Student: The target is ferritin from the PVC group, with the sequence MISKKMAKEINAQINREFFSAFLYLAMANDALDKGYNGTYRWMTLQFQEEQEHALKFSKYLQDQGVKVELAAMEAPKTSWKGILEMYEDALAHEKKVTAWIYGLNSLAIAEKDYATQSMLKWFIDEQVEEEASVSEAISAISMAGNSSGALYMVDHRLGKRED

The starting minibinder is DDDEGWELFQLFLKAKRAPDDDDIADEYASLLRSAIDRLRRRGDGSSEEKNRLKHYENALDENEAERRARQ

A model of the two together, with the target as the first chain:
């Protein structure tokens, strides 16, 4: 049986995953407004994936007999200088999410909550890949330097993301 | 072709790594002009294609400005 403390912490994580989704949607909208159609597509796919993460946590709580209760969320940032800042902010955000998921895992270990440890493995592996993919985007964008033409060439490639 | 932007980016990097090599700059300019000509002939009017045309034209202008600065 999941502890009340673990259930509360997973419920807070559901809120954070939905906030992540809305942050990526805000980035997608700003990218489209600025003419970065590749990043618009990239961030739209990430928005969809973060919703799936929130629902995956939600299903786990429901399987444990716990009602999910969503709380208030802050509005995401609405404008960036360009796509480099978007991906840099995304990486910083993903590192916070990783730290929160590691905190959940530490609590599960301390409580000998084997079911929660097993469930969290998927999210731990996912965060490794999330940070890597954003870091690769930052590297490619950085190589364009100050060339707006080269930046749009990289942006087009980013839009060919497959998920 | 969806790989055209990536081929152009690779030539951009090659030109950046060898800024005094006019043959590389010519190859990059040639591929840019070909892409620009195709975009102008398609003429579908979409905002995405207009934006791509604008930025490819800017890239060609940047390449010429770099060559002029080395005279």
């Amino acid at each position: 049986m999941i502890s009340k403390k673990m259930a509360k912490e997973i419920n807070a994580q559901i809120n954070r995953e939905f906030f992540s989704a809305f942050l990526y949607l805000a980035m997608a909208n700003d990218a489209l407004d600025k003419g970065y159609n590749g990043t618009y597509r990239w961030m739209t796919l990430q928005f969809q994936e973060e919703q799936e993460h929130a629902l995956k946590f939600s299903k786990y709580l429901q399987d444990q007999g716990v009602k999910v209760e969503l709380a208030a969320m802050e509005a995401p940032k609405t404008s960036w200088k360009g796509i480099l800042e978007m991906y840099e902010d995304a990486l910083a955000h993903e590192k916070k999410v990783t730290a929160w998921i590691y905190g959940l895992n530490s609590l599960a270990i301390a409580e000998k909550d084997y079911a929660t440890q097993s469930m969290l493995k998927w999210f731990i592996d996912e965060q490794v890949e999330e940070e890597a993919s954003v870091s690769e985007a930052i590297s490619a964008i950085s190589m364009a330097g100050n060339s707006s033409g080269a930046l749009y060439m990289v942006d087009h490639r980013l839009g060919k993301r497959e998920d | 072709d969806d790989d055209e932007g990536w081929e152009l980016f690779q030539l951009f990097l090659k030109a950046k790594r060898a800024p005094d090599d006019d043959d590389i700059a010519d190859e990059y300019a040639s591929l840019l002009r070909s892409a620009i000509d195709r975009l102008r002939r398609r003429g579908d009017g979409s905002s995405e294609e207009k934006n791509r045309l604008k930025h490819y034209e800017n890239a060609l202008d940047e390449n010429e400005a770099e060559r002029r600065a080395r005279q």

Every structure and every effect on binding here is a computed prediction, and none is a measurement.

What happens with F12V and H55L together?

Tutor: The variant ranks far lower than the starting design. The binder's F12, in helix 1, originally rests on target A144, S147 and A150, while its H55, in helix 3, lies against target Y152. With both rings gone, the prediction finds no reliable placement for the binder. Either mutation could be responsible, so we keep neither.

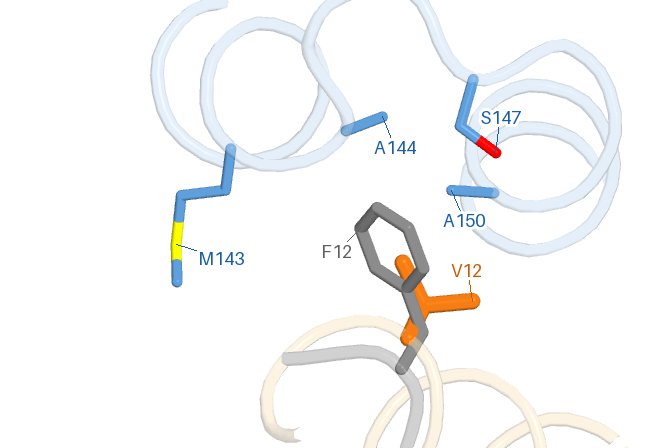
F12V near target M143, A144, S147 and A150, with the old side chain gray, the new one orange and the target's residues blue. In every panel, a dashed line is a polar contact in that particular model; the text follows the consensus of the predictions, so the two can differ.

Student: What about F9I on its own?

Tutor: It is predicted to bind much worse. F9, in the binder's helix 1, sits in a hydrophobic patch formed by target M143, A144, A150, M153 and V154. With isoleucine, the binding mode becomes uncertain. Isoleucine is hydrophobic too, but it is shorter and branches near the backbone, so it probably cannot cover the patch as a flat ring does.

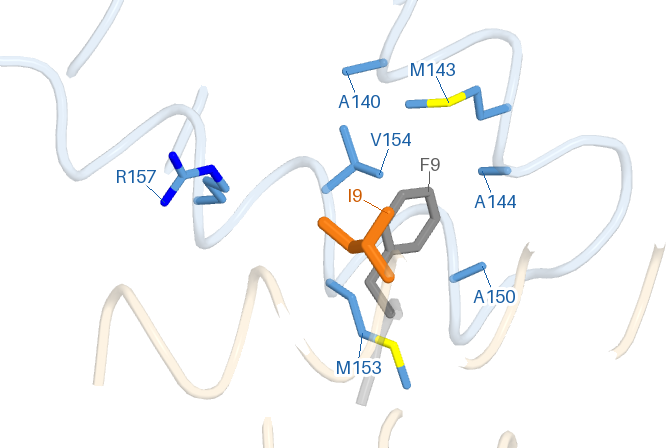
F9I with target A140, M143, A144, A150, M153, V154 and R157.

Student: And F9Q?

Tutor: This also falls far behind in the prediction, again without a dependable pose. Glutamine has reach, but it offers a polar amide to methionine, alanine and valine side chains, which likely makes it a poor replacement for the ring. F9 stays.

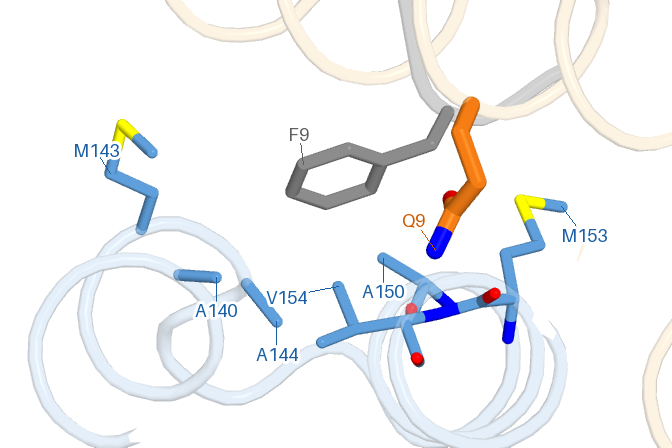
F9Q laid onto the earlier design's pose, with target A140, M143, A144, A150, M153 and V154.

Student: How does H55I fare?

Tutor: It is expected to be a weaker binder. Histidine leans on target Y152, whereas the isoleucine variant has no trustworthy placement from which to read contacts. Making this position more hydrophobic is apparently not enough, and the branched shape may fit badly.

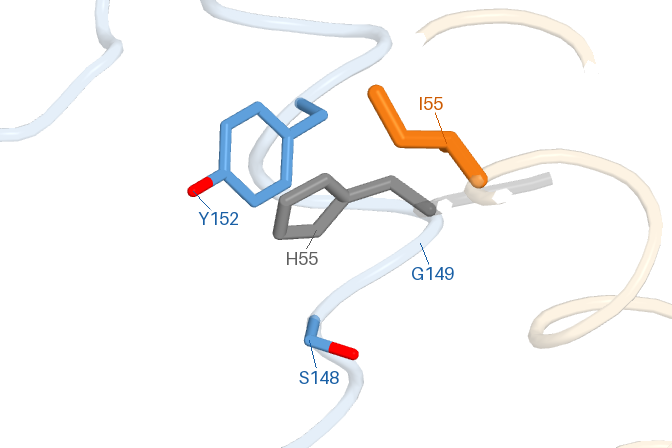
H55I beside target S148, G149 and Y152.

Student: What does F12W do?

Tutor: It ranks about level with the starting design. Tryptophan covers target A144, S147 and A150 just as phenylalanine does. These small side chains seem to leave room for a larger ring, but it finds no new partner, and we keep F12.

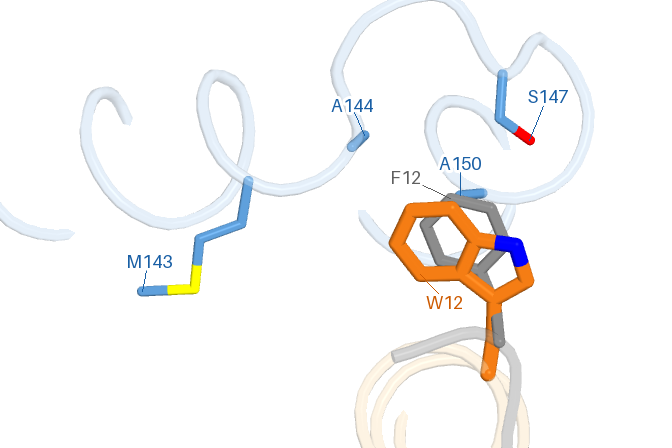
F12W with target M143, A144, S147 and A150.

Student: Suppose we combine F9L and R52H.

Tutor: The modelled interface deteriorates. Of the patch that F9 covers, leucine holds only target V154, and the binder's F12 loses target A144. In helix 3, R52 gives up its hydrogen bond to target H156, and the new histidine rests on Y152. The binder's Y56 also reaches Y152, and its E62 gains hydrogen bonds to target S148. The thinner hydrophobic contact is a plausible cause, though the mutations are not separated. The starting design remains the running best.

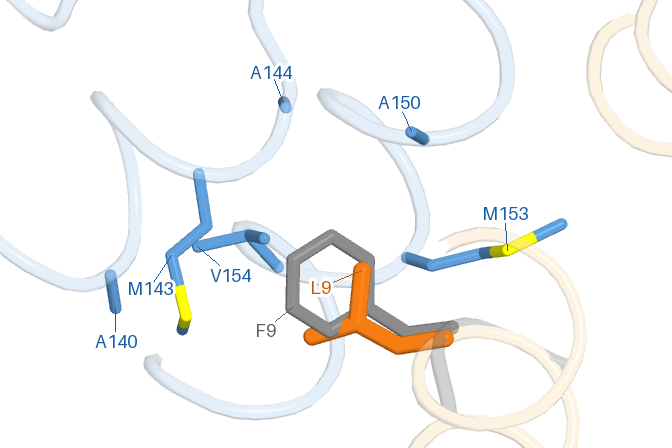
F9L with target A140, M143, A144, A150, M153 and V154.

Student: What about N51S with H55G?

Tutor: That pair is predicted to bind much better and becomes the running best. In the binder's helix 3, S51 keeps the hydrogen bond that asparagine makes to the backbone of target G35, adds one to N37, and touches Y152. G55 only grazes target G149 and Y152, but its neighbors become involved: binder K54 meets Y152, S47 bonds to N37, and N58 bonds to S148. Binder E48 loses its packing against N37.

Smaller side chains may let helix 3 settle closer to the target, even though glycine usually costs helix stability. Neither mutation can claim the gain alone.

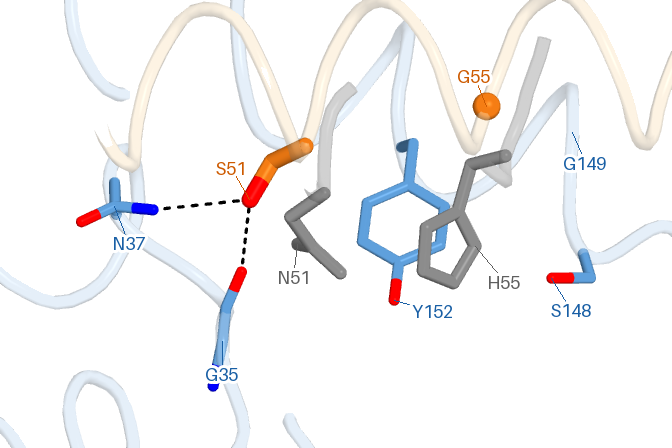
N51S and H55G with target G35, N37, S148, G149 and Y152.

Student: From there, what does F12P do?

Tutor: It ranks far below the running best, and the binder has no convincing position on the target. Proline removes the ring that covers target A144, S147 and A150. It also lacks the backbone NH needed for helical hydrogen bonding, so it may distort helix 1 as well.

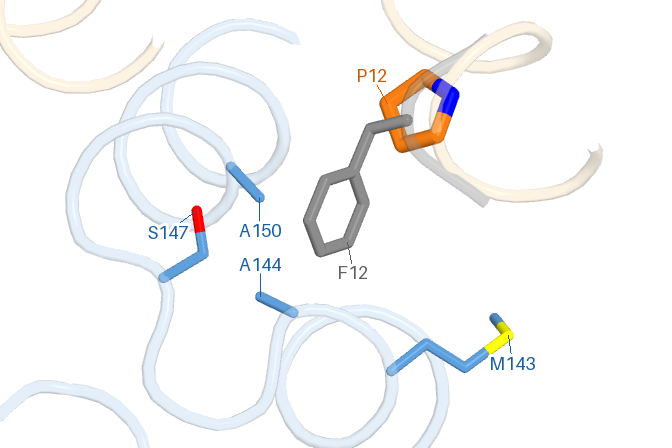
F12P laid onto the earlier design's pose, with target M143, A144, S147 and A150.

Student: And E48L together with G55L?

Tutor: The variant comes out far behind in the prediction. In the running best, binder E48 lies against target H156 and hydrogen-bonds to it, while G55 skims G149 and Y152. Leucine cannot make that bond at 48, and it adds bulk at 55. With no reliable pose, I cannot divide the loss between them, and both are dropped.

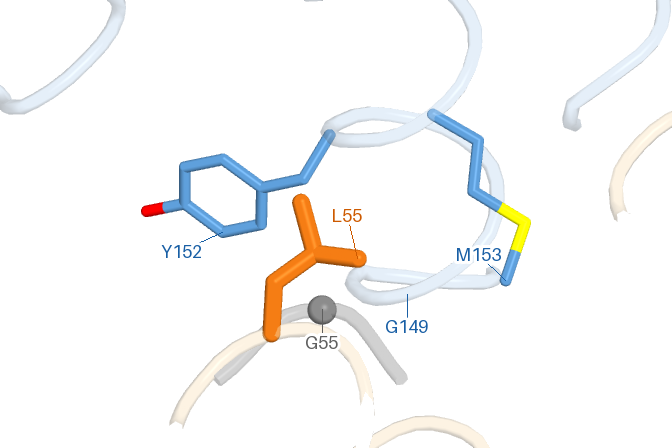
G55L with target G149, Y152 and M153.

Student: How about F9Y?

Tutor: It is predicted to bind worse. Tyrosine keeps target A144, A150, M153 and V154 and hydrogen-bonds to the backbone of A140 and A144, but it loses M143. Elsewhere, binder K54 gains a hydrogen bond to target Y152, and the backbone of binder D2 loses one to target K160. The hydroxyl perhaps shifts the ring from its best fit, or costs more to bury than its bonds repay. We keep phenylalanine.

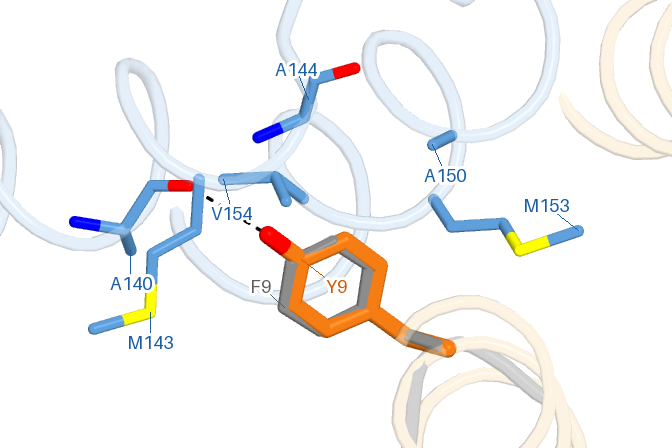
F9Y with target A140, M143, A144, A150, M153 and V154.

Student: What happens with N58L?

Tutor: The modelled interface improves, making this the new running best. Position 58, in the binder's helix 3, trades a hydrogen bond to target S148 for contact with the ring of Y152, while binder S51 loses touch with that tyrosine. Leucine suits both an aromatic neighbor and a helix, which plausibly outweighs a polar bond that water could also supply.

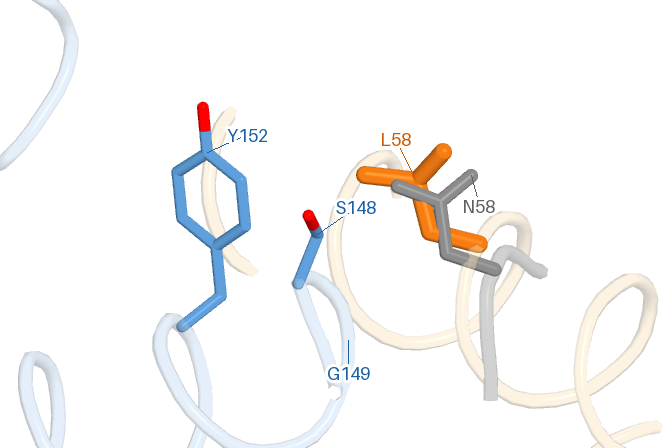
N58L with target S148, G149 and Y152.

Student: What does G55W give?

Tutor: A variant expected to be a much weaker binder. Tryptophan does lie against target Y152, which glycine only brushes, but other contacts disappear: binder S51 with the backbone of target G35, R52 with target H156, and K54 with Y152. That pattern suggests the large ring props helix 3 away from the surface. G55 stays.

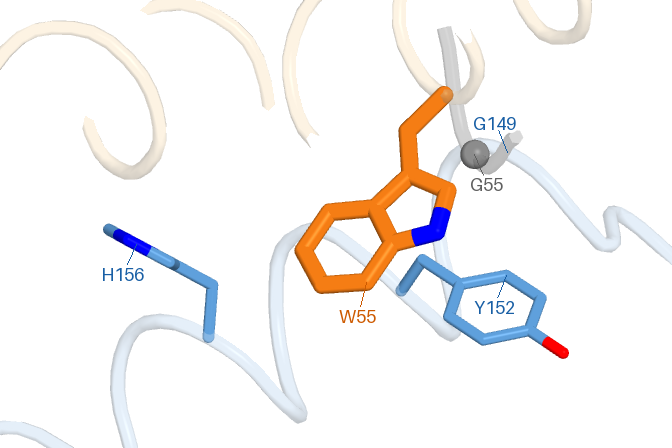
G55W with target G149, Y152 and H156.

Student: And S47P?

Tutor: The ranking is essentially unchanged. Binder residue 47, in helix 3, makes only glancing contact with target N37 as either serine or proline. The side chain seems to contribute little here, and the running best keeps serine.

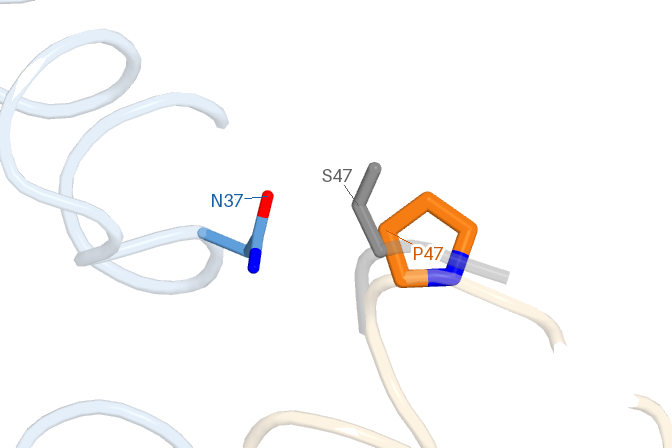
S47P beside target N37.

Student: What about G55L by itself?

Tutor: It ranks far lower, with no settled pose. So leucine here is enough for a large predicted loss, even without E48L. Glycine's light contact with target G149 and Y152 could look like a gap to fill, but the results with leucine and tryptophan suggest there is little room.

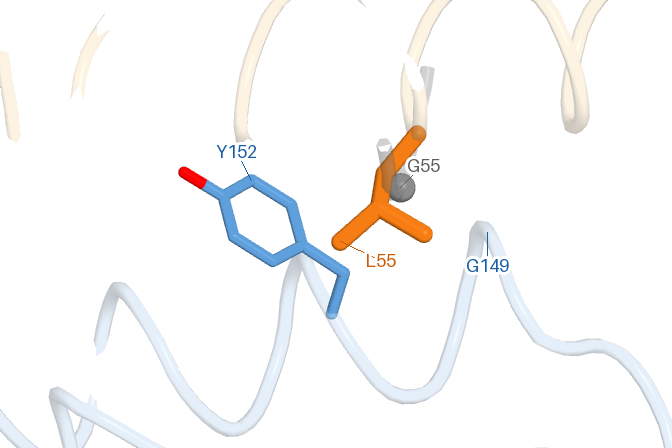
G55L with target G149 and Y152.

Student: How does R52I do?

Tutor: It comes out ahead in the prediction and takes over as the running best. At this stage, the binder's R52 simply lies against target H156. Isoleucine keeps that contact and adds M153, although binder E48 loses its hydrogen bond to H156. A compact hydrophobic side chain probably suits the methionine better, extending the patch that helix 1 already uses.

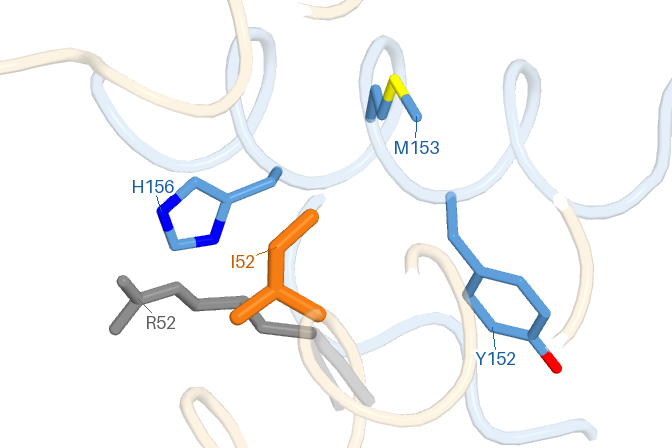
R52I with target Y152, M153 and H156.

Student: With I52 in place, what does S47P do?

Tutor: It roughly ties with the running best. Binder residue 47 now hydrogen-bonds to target N37 through its backbone, and proline preserves that bond, which may explain the tolerance. The backbone bond from binder D2 to target K160 disappears without an evident cost. We stay with serine.

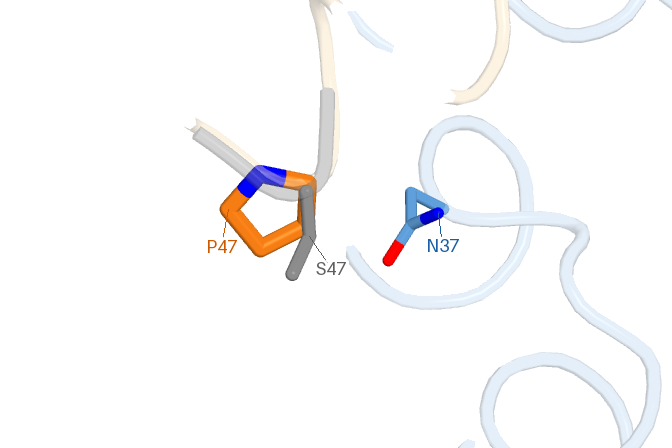
S47P next to target N37.

Student: What about E62R?

Tutor: It is predicted to bind far worse. E62, in the binder's helix 3, rests against target S147 and hydrogen-bonds to it and to the backbone of S148 and G149. Arginine still touches S147, but its hydrogen bonds go to N146. Binder S47 and S51 gain bonds to target N37, while I52 loses M153. A carboxylate can accept hydrogen bonds from backbone NH groups near the start of a helix, and arginine cannot, which likely explains the drop. E62 stays.

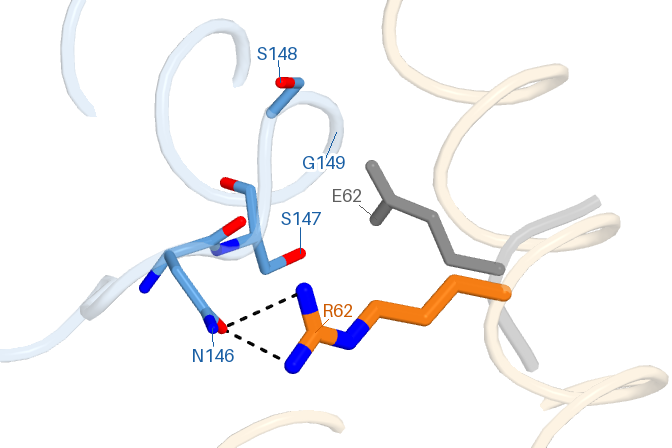
E62R with target N146, S147, S148 and G149.

Student: And D3W with S51N?

Tutor: That variant ranks lower. D3, in the binder's opening loop, forms a salt bridge with target R157, whereas tryptophan finds no lasting contact. N51 keeps the bond to the backbone of target G35 and adds one to N37. Meanwhile, binder D2 loses its bond to target K160, and F9 loses target A144. The missing salt bridge may matter, but so may the larger residue at 51. Neither mutation is kept.

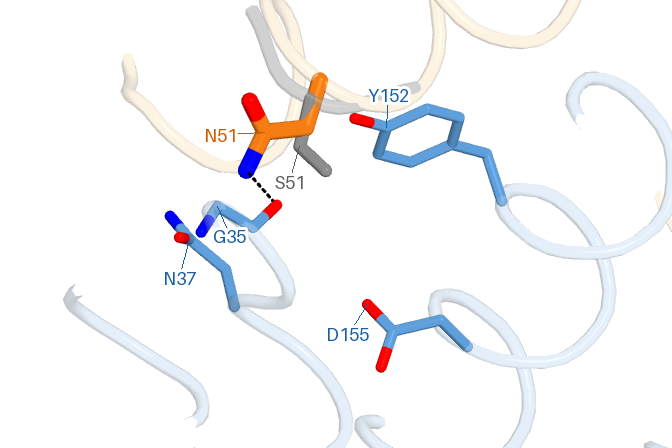
S51N with target G35, N37, Y152 and D155.

Student: Which design is best overall?

Tutor: The one carrying N51S, R52I, H55G and N58L. It ranks far above the starting design, and its interface is confidently predicted. Its sequence is DDDEGWELFQLFLKAKRAPDDDDIADEYASLLRSAIDRLRRRGDGSSEEKSILKGYELALDENEAERRARQ

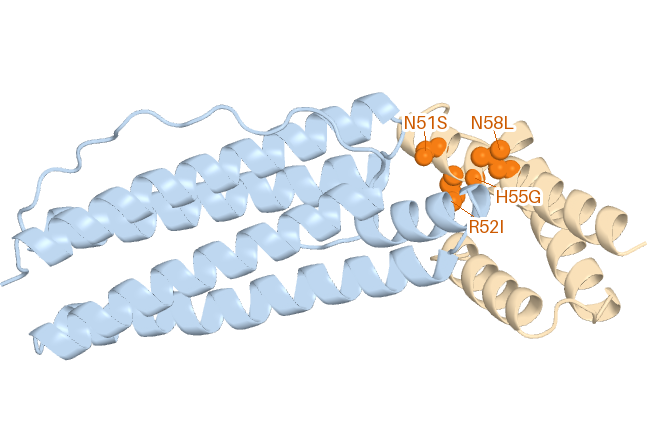
The whole final complex, with the target pale blue, the binder pale orange and the side chains that differ from the start as orange spheres.

Student: So what does this target want from a binder?

Tutor: The predictions favor aromatic rings from helix 1 against the target's hydrophobic patch. Binder position 9 does best as phenylalanine, spanning target M143, A144, A150, M153 and V154, and even tyrosine falls short. Position 12 accepts phenylalanine or tryptophan over target A144, S147 and A150.

Along helix 3, they favor serine at 51 paired with glycine at 55, flanked by hydrophobic side chains: isoleucine at 52 for target M153 and H156, and leucine at 58 for target S148 and Y152. Glutamate at 62 supplies hydrogen bonds to target S147 through G149. Aspartate at 3 pairs with target R157, though its own contribution is not isolated, and position 47 tolerates serine or proline.

The predictions argue against losing the ring at 9 or making it polar, placing proline at 12, crowding position 55 with leucine or tryptophan, and replacing the glutamate at 62 with arginine.